# Antibody swaps against a DUF6630 protein

The target is a DUF6630 family protein from Riemerella anatipestifer.

Target sequence: MHNGLTFNSDWKVDYDDLSQFISEEIQQEFTIKDKEMWQIAEKIEKESDFTMLNIDTQMDSYSLFICEKSEKERILEIARKLDFPIEAHF

Starting Fv, with heavy (HC) and light (LC) chains each numbered sequentially: VH: EVQLVESGGGLVQPGGSLRLSCAASGFNIRYLIMHWVRQAPGKGLEWVASILTKRDTTYYADSVKGRFTISADTSKNTAYLQMNSLRAEDTAVYYCARTPWFPGFRDYPLDYWGQGTLVTVSS VL: DIQMTQSPSSLSASVGDRVTITCRASQSISNYLAWYQQKPGKAPKLLIYSASKLESGVPSRFSGSRSGTDFTLTISSLQPEDFATYYCQQGGSLPLTFGQGTKVEIK

Here is the predicted structure of the unmutated complex.
Amino acid sequence: MHNGLTFNSDWKVDYDDLSQFISEEIQQEFTIKDKEMWQIAEKIEKESDFTMLNIDTQMDSYSLFICEKSEKERILEIARKLDFPIEAHF
Amino acid sequence: EVQLVESGGGLVQPGGSLRLSCAASGFNIRYLIMHWVRQAPGKGLEWVASILTKRDTTYYADSVKGRFTISADTSKNTAYLQMNSLRAEDTAVYYCARTPWFPGFRDYPLDYWGQGTLVTVSS
Amino acid sequence: DIQMTQSPSSLSASVGDRVTITCRASQSISNYLAWYQQKPGKAPKLLIYSASKLESGVPSRFSGSRSGTDFTLTISSLQPEDFATYYCQQGGSLPLTFGQGTKVEIK
């Protein structure tokens, strides 16, 4: 991995930067059509083996990361049990 | 379902070499931490090596440093342990195991293990 | 390196007994401790992670707790399938280290 563990942004997301982050993480070109996070996450899942999750910052901001769809439920389960605030709908 | 299957164990003389494989299915090894853990006959568990596959970062127990190499081939979804300059004390069942990883997770639970492969180092 | 001192080395118990196994870390490891069950000829199986969190599919009679650097695995009512060797493992730093194991035998 080159970098990009999380993509951190306030509510004014730079979608060109986000698109580049996603493309690098899934190792294929990814284009953002709709600028709602749930729609971006849905498109990632439809077009790749990945999904996008958010670490809830308790602020008007995002801390996004990409993981394999096959690990999504495992990550959410562990996070829930640890009270670590990862969310799939954001 | 998640599976890990080790192979490549066998009988080898001291000073010899073996390459162990850990074929993974049900998940992509690129996004987790892979480990080798060994257990000498009748003994406890000893950590050997780990790889953070996404960053190709490797870690080794002092007892194997310079002799063993952990690696991963993400195109084959397989981790490896190259064992050189083998000694009698390396005789053990070798397990591969995984740790799930996400940003901010700082523990190393080994949530899935393979069945193990026996390495015997004897004259 | 962090040493894990596990006790007892073995114990004998009857079905239905409450069993307690302890591990002490040589320095602070936060909650980064796991418990494993291993039966003869099989790989270890994760029971507890992060000191007290029950792994999915593990019976609720298993529980883990922490007091400082002392960690406890408890089986509230021992079942026939629980006769095995149990190991703790710290994940606070590399090298990962295990306790020496506790063999739980039928009385």

All structures and binding effects here are computed, not measured.

## Mutant 1

Do HC K54Y, F102L and F105D with LC S50N improve complementarity with the target?

Prediction: No, binding worsens sharply, and no reliable pose emerges. In CDR-H3, HC F102 contacts target F65, I75, I78, F84 and I86, while HC F105 covers target I78 and L82. Smaller or charged side chains probably suit this hydrophobic patch poorly. HC K54's salt bridge to target E25 also goes, so blame cannot be assigned.

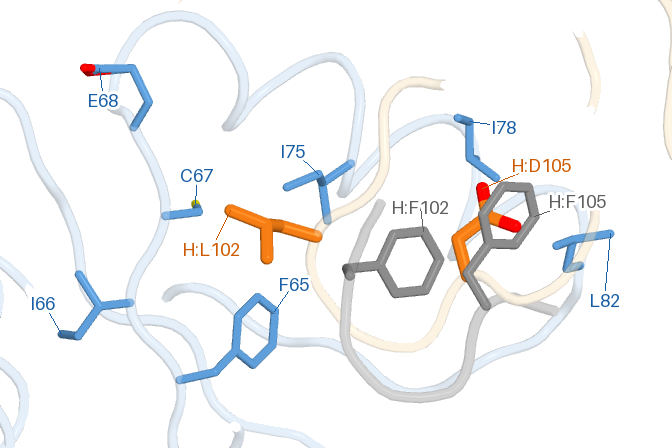
HC F102L and F105D on the earlier pose near target F65, I78 and L82, with old side chains gray, new ones orange and target residues blue. Here and below, any dashes link polar atoms that lie close in one sampled model; the text counts only contacts that most of the models share.

## Mutant 2

True or false: HC K54V with LC E55D weakens binding.

Prediction: True, it becomes far weaker, with no dependable pose. Valine cannot pair with target E25, and aspartate may be too short to keep LC E55's salt bridge to target R74. Either could be responsible.

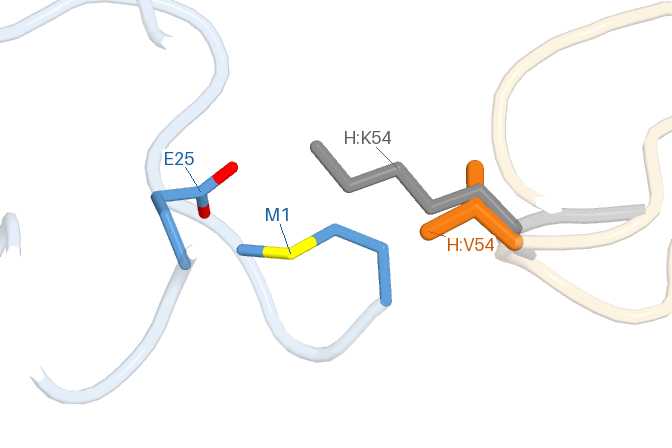
HC K54V on the earlier pose, beside target M1 and E25.

## Mutant 3

Would HC R55P be expected to raise or lower binding?

Prediction: Raise it, most likely. This CDR-H2 arginine only grazes target L5, and proline makes no lasting contact, so contacts do not explain the gain. Proline may stiffen the loop. This becomes the working design.

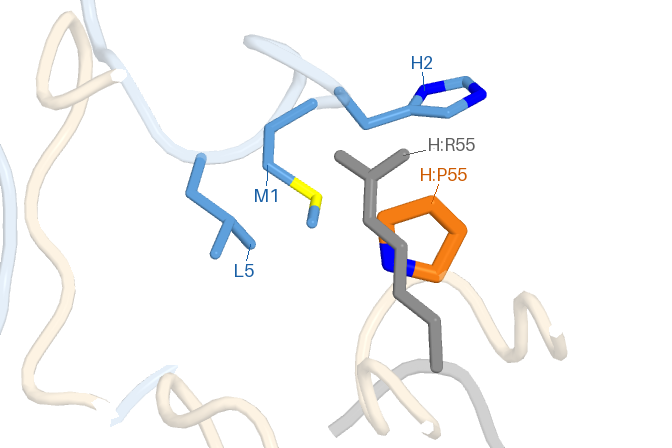
HC R55P near target M1, H2 and L5.

## Mutant 4

Does HC F27W improve the working design's fit?

Prediction: No, binding worsens. In CDR-H1, phenylalanine brushes target E68, S70 and E71. Tryptophan hydrogen-bonds to target E71, and HC R30 gains a bond to target E25's backbone, but HC F102 loses contact with target A79. The larger ring may, in this setting, disturb packing elsewhere.

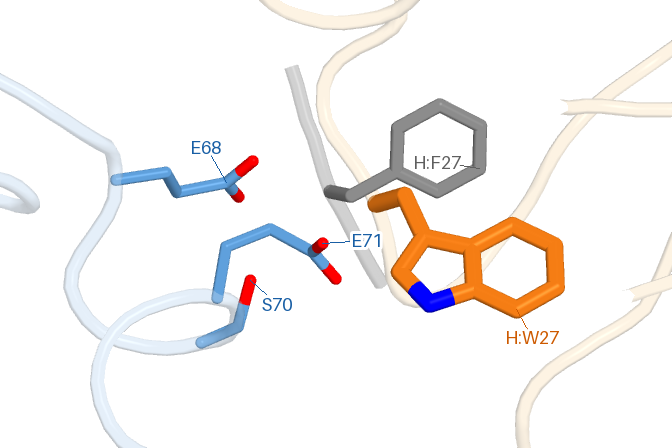
HC F27W beside target E68, S70 and E71.

## Mutant 5

True or false: HC K54R makes the working design a weaker binder.

Prediction: False; binding barely shifts. This CDR-H2 position trades packing on target L5 for a backbone hydrogen bond to target N3. Both side chains form the salt bridge to target E25, which probably makes them interchangeable here. The swap is not kept.

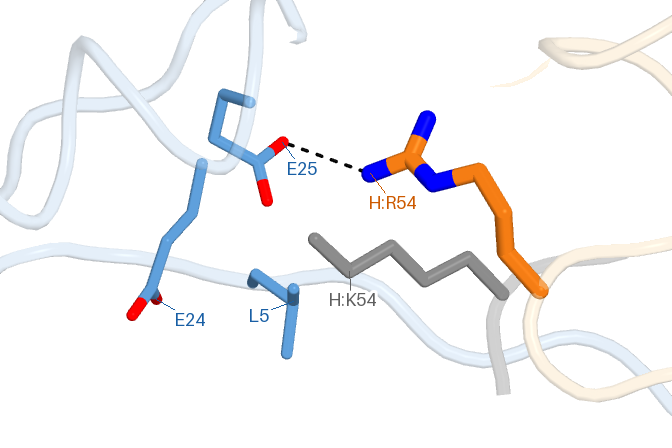
HC K54R near target L5, E24 and E25.

## Mutant 6

Relative to the working design, would HC P100S raise or lower binding?

Prediction: Lower it greatly, leaving the pose uncertain. Proline rests against target I78 and restricts the CDR-H3 backbone. Polar, more flexible serine plausibly sacrifices both the packing and the loop's shape.

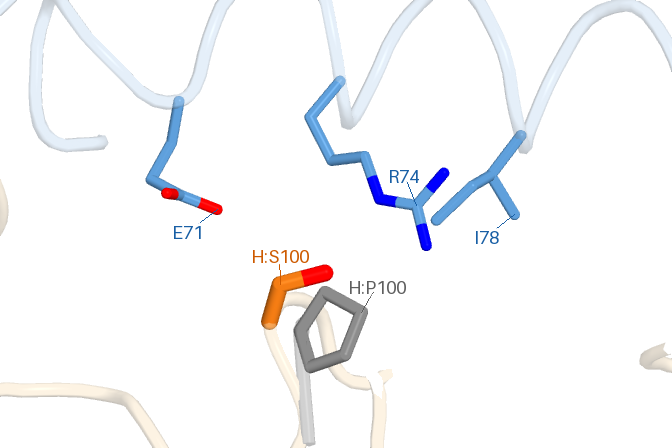
HC P100S on the earlier pose, near target E71, R74 and I78.

## Mutant 7

Do HC W101I and LC Y49K improve complementarity?

Prediction: No, binding is much worse, with no credible pose. HC W101 lies against target L5, and framework residue LC Y49 against target I78. Both aromatic rings disappear, and lysine may bring an unwelcome charge to a hydrophobic surface.

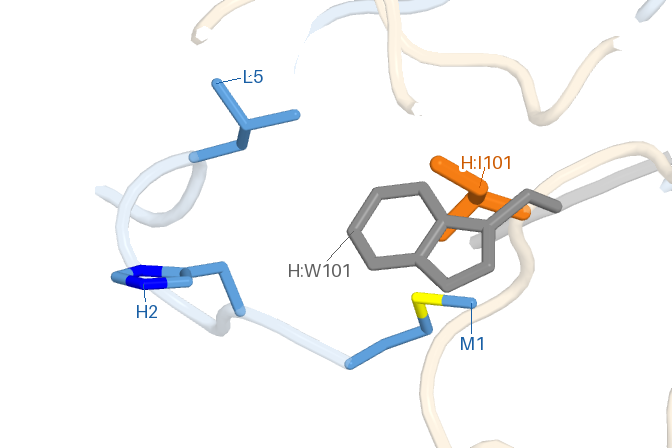
HC W101I on the earlier pose, near target M1, H2 and L5.

## Mutant 8

True or false: HC F27W with N28G weakens binding.

Prediction: False, it strengthens. HC W27 only skims target S70 and E71. HC position 28 stops packing on target E68, and its backbone hydrogen bond moves from there to target S70. HC R30 gains bonds to target E25 and E68, and HC Y31 to target N3. Since F27W alone does worse, glycine probably lets CDR-H1 settle differently. Both swaps enter the working design.

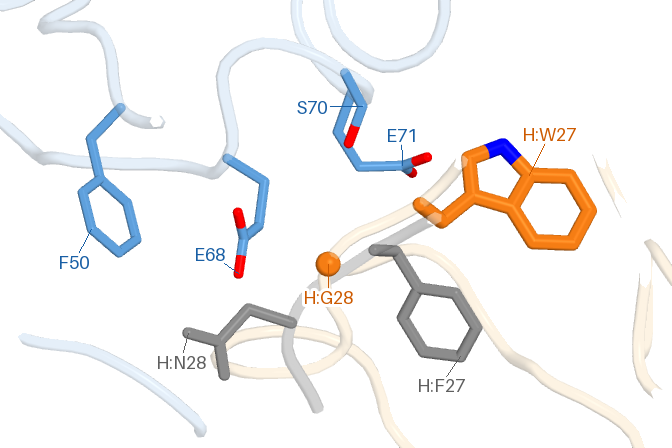
HC N28G and F27W near target F50, E68, S70 and E71.

## Mutant 9

Would HC F102L, G104A and R106K with LC L54I raise or lower binding?

Prediction: Lower it steeply, with no trustworthy pose. HC G104 hardly meets target F84, HC R106 has no stable contact, and LC L54 bonds to target K81 through its backbone. Shrinking the extensively packed HC F102 is a natural suspect, though alanine could also strain the loop.

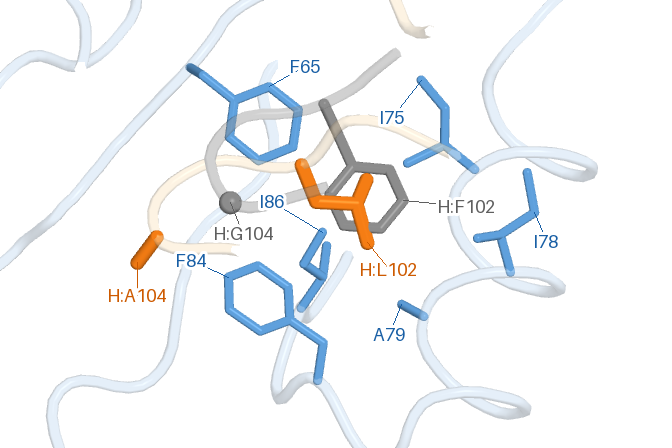
HC F102L and G104A on the earlier pose, near target F65, I78 and F84.

## Mutant 10

Do HC L32V, R98S, F105Y and Y108K improve the fit?

Prediction: No, binding deteriorates badly and the pose is unresolved. Serine cannot replace HC R98's salt bridge to target E71, and HC Y105 would bring a hydroxyl toward hydrophobic target I78 and L82. HC L32 and Y108, which contact target E71 and M1 respectively, change too, obscuring the cause.

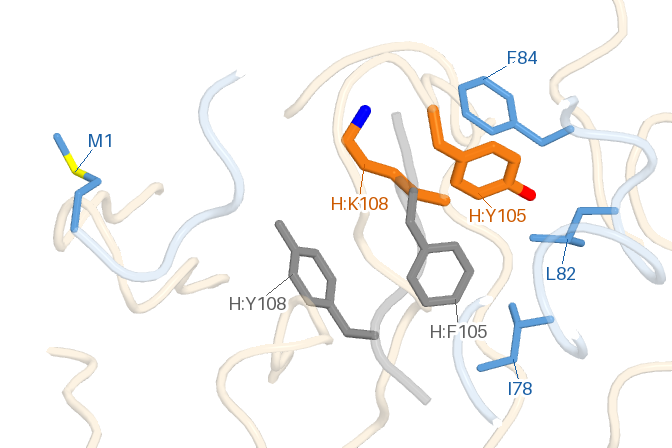
HC F105Y and Y108K on the earlier pose, near target M1, I78 and L82.

## Mutant 11

True or false: HC Y31W, I33S and D111L with LC L54F weaken binding.

Prediction: True, by a wide margin. The antibody shifts position. HC W31 contacts target F65, C67, E71 and I75 but lacks tyrosine's hydrogen bonds to target E25. HC L111 exchanges the salt bridge to target R74 for packing on target K81 and L82. HC S33 and LC F54 make no steady contact, and HC R30 loses target E25 and Q27. The new packing apparently cannot repay the lost polar bonds.

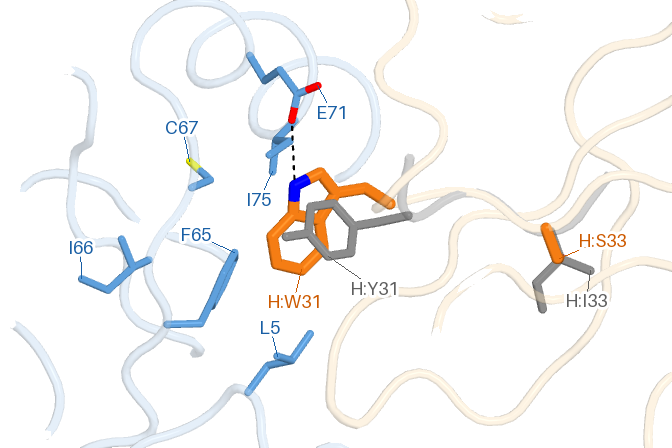
HC Y31W and I33S, with the old binder laid onto the new pose, near target F65, C67 and E71.

## Mutant 12

Would HC W27F with W101P raise or lower binding?

Prediction: Lower it substantially, without a convincing pose. HC W27 contacts little, whereas HC W101 now covers target H2, N3 and G4. Proline removes that broad surface and may bend CDR-H3, making it the likelier cause.

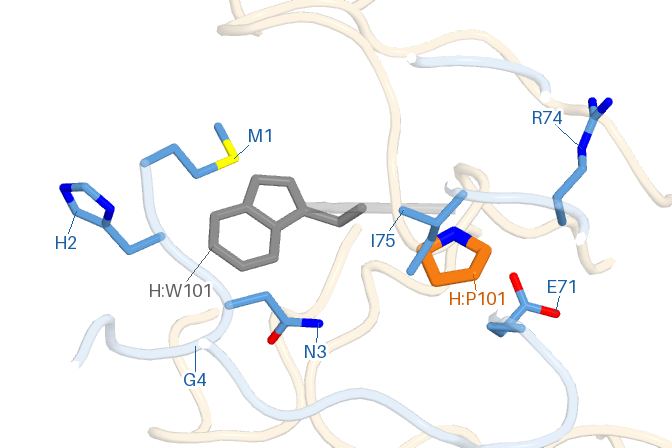
HC W101P on the earlier pose, near target H2, N3 and G4.

## Mutant 13

Do HC G28N, L32Y, P55Y and F105T improve complementarity?

Prediction: No, binding falls drastically, and no firm pose is found. Two previously accepted residues are replaced. Tyrosines may crowd the area around target N3, and threonine probably covers target I78 and L82 less well than phenylalanine. Their effects cannot be separated.

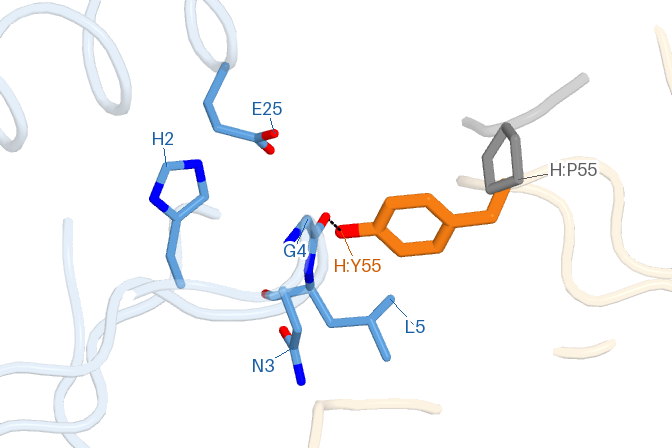
HC P55Y near target H2, N3, G4 and L5.

## Mutant 14

True or false: HC G28N, L32R, L52A and P55R weaken binding.

Prediction: True, severely, with the pose again in doubt. HC positions 28 and 55 revert, and alanine likely forfeits HC L52's packing on target M1, H2 and N3. HC R32 might pair with target E71, but any such benefit fails to rescue the set.

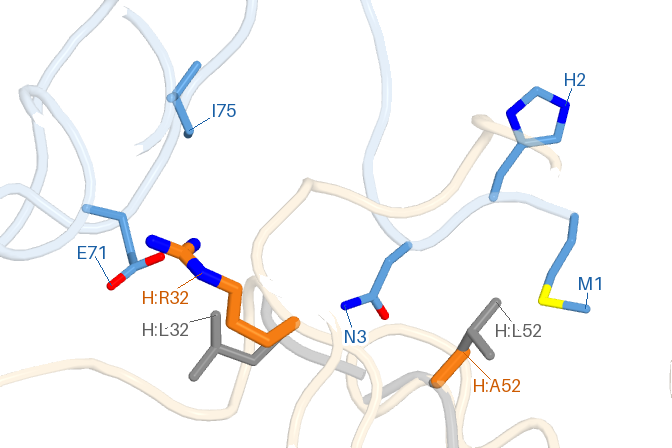
HC L32R and L52A on the earlier pose, near target M1, N3 and E71.

## Mutant 15

Would HC W27H and K54R with LC S50D and G92Y raise or lower binding?

Prediction: Raise it, most likely. HC R54 keeps the salt bridge to target E25 and packs on target L5 and E25, although backbone bonds to target N3 and G4 vanish. LC D50 meets target L82 more fully than serine does. HC H27 only brushes target S70, and LC Y92 has no persistent contact. K54R alone is neutral in mutant 5, and no single swap can take the credit. All four join the working design.

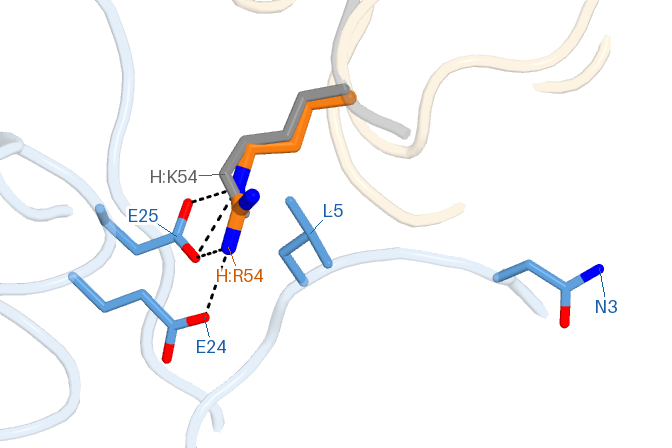
HC K54R near target N3, L5, E24 and E25.

## Mutant 16

Do HC Y31I and LC S56P improve the fit?

Prediction: No, binding worsens. HC I31 still contacts target F50 and I66 but loses target C67 and the hydrogen bonds to target E25. HC R30 also loses its bond to target Q27. These losses probably outweigh LC P56's added packing on target E77.

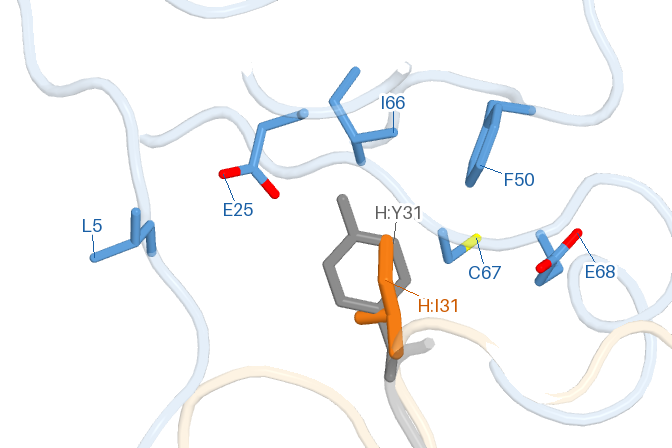
HC Y31I near target E25, F50, I66 and C67.

## What the target wants

Mutant 15 is the best design, with a confidently modelled interface and predicted binding far better than at the start. It carries HC F27H, N28G, K54R and R55P, plus LC S50D and G92Y.

Final sequence: VH: EVQLVESGGGLVQPGGSLRLSCAASGHGIRYLIMHWVRQAPGKGLEWVASILTRPDTTYYADSVKGRFTISADTSKNTAYLQMNSLRAEDTAVYYCARTPWFPGFRDYPLDYWGQGTLVTVSS VL: DIQMTQSPSSLSASVGDRVTITCRASQSISNYLAWYQQKPGKAPKLLIYDASKLESGVPSRFSGSRSGTDFTLTISSLQPEDFATYYCQQGYSLPLTFGQGTKVEIK

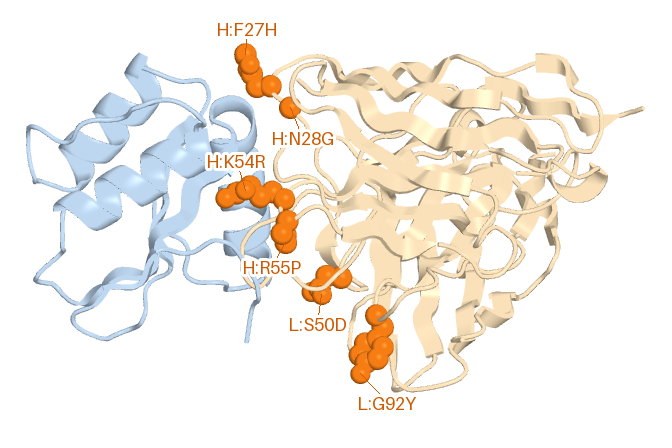
The final complex, with the target pale blue, the binder pale orange and side chains that differ from the start as orange spheres.

The predictions favor a hydrophobic CDR-H3: proline at HC 100 against target I78, tryptophan at HC 101 near target G4, and phenylalanines at HC 102 and 105 on the patch formed by target F65, I75, I78, L82, F84 and I86.

Around it, they favor matched charges: lysine or arginine at HC 54 for target E25, HC R98 for target E71, and HC D111 and LC E55 for target R74. Tyrosine at HC 31 combines packing on target F50, I66 and C67 with hydrogen bonds to target E25, supported by HC R30. Glycine at HC 28 and proline at HC 55 appear to help through loop shape.

The models argue against serine at HC 100, tryptophan at HC 27 while N28 remains, shrinking the interface aromatics and breaking the salt bridges. The last two warnings are less certain, because those swaps always come in groups.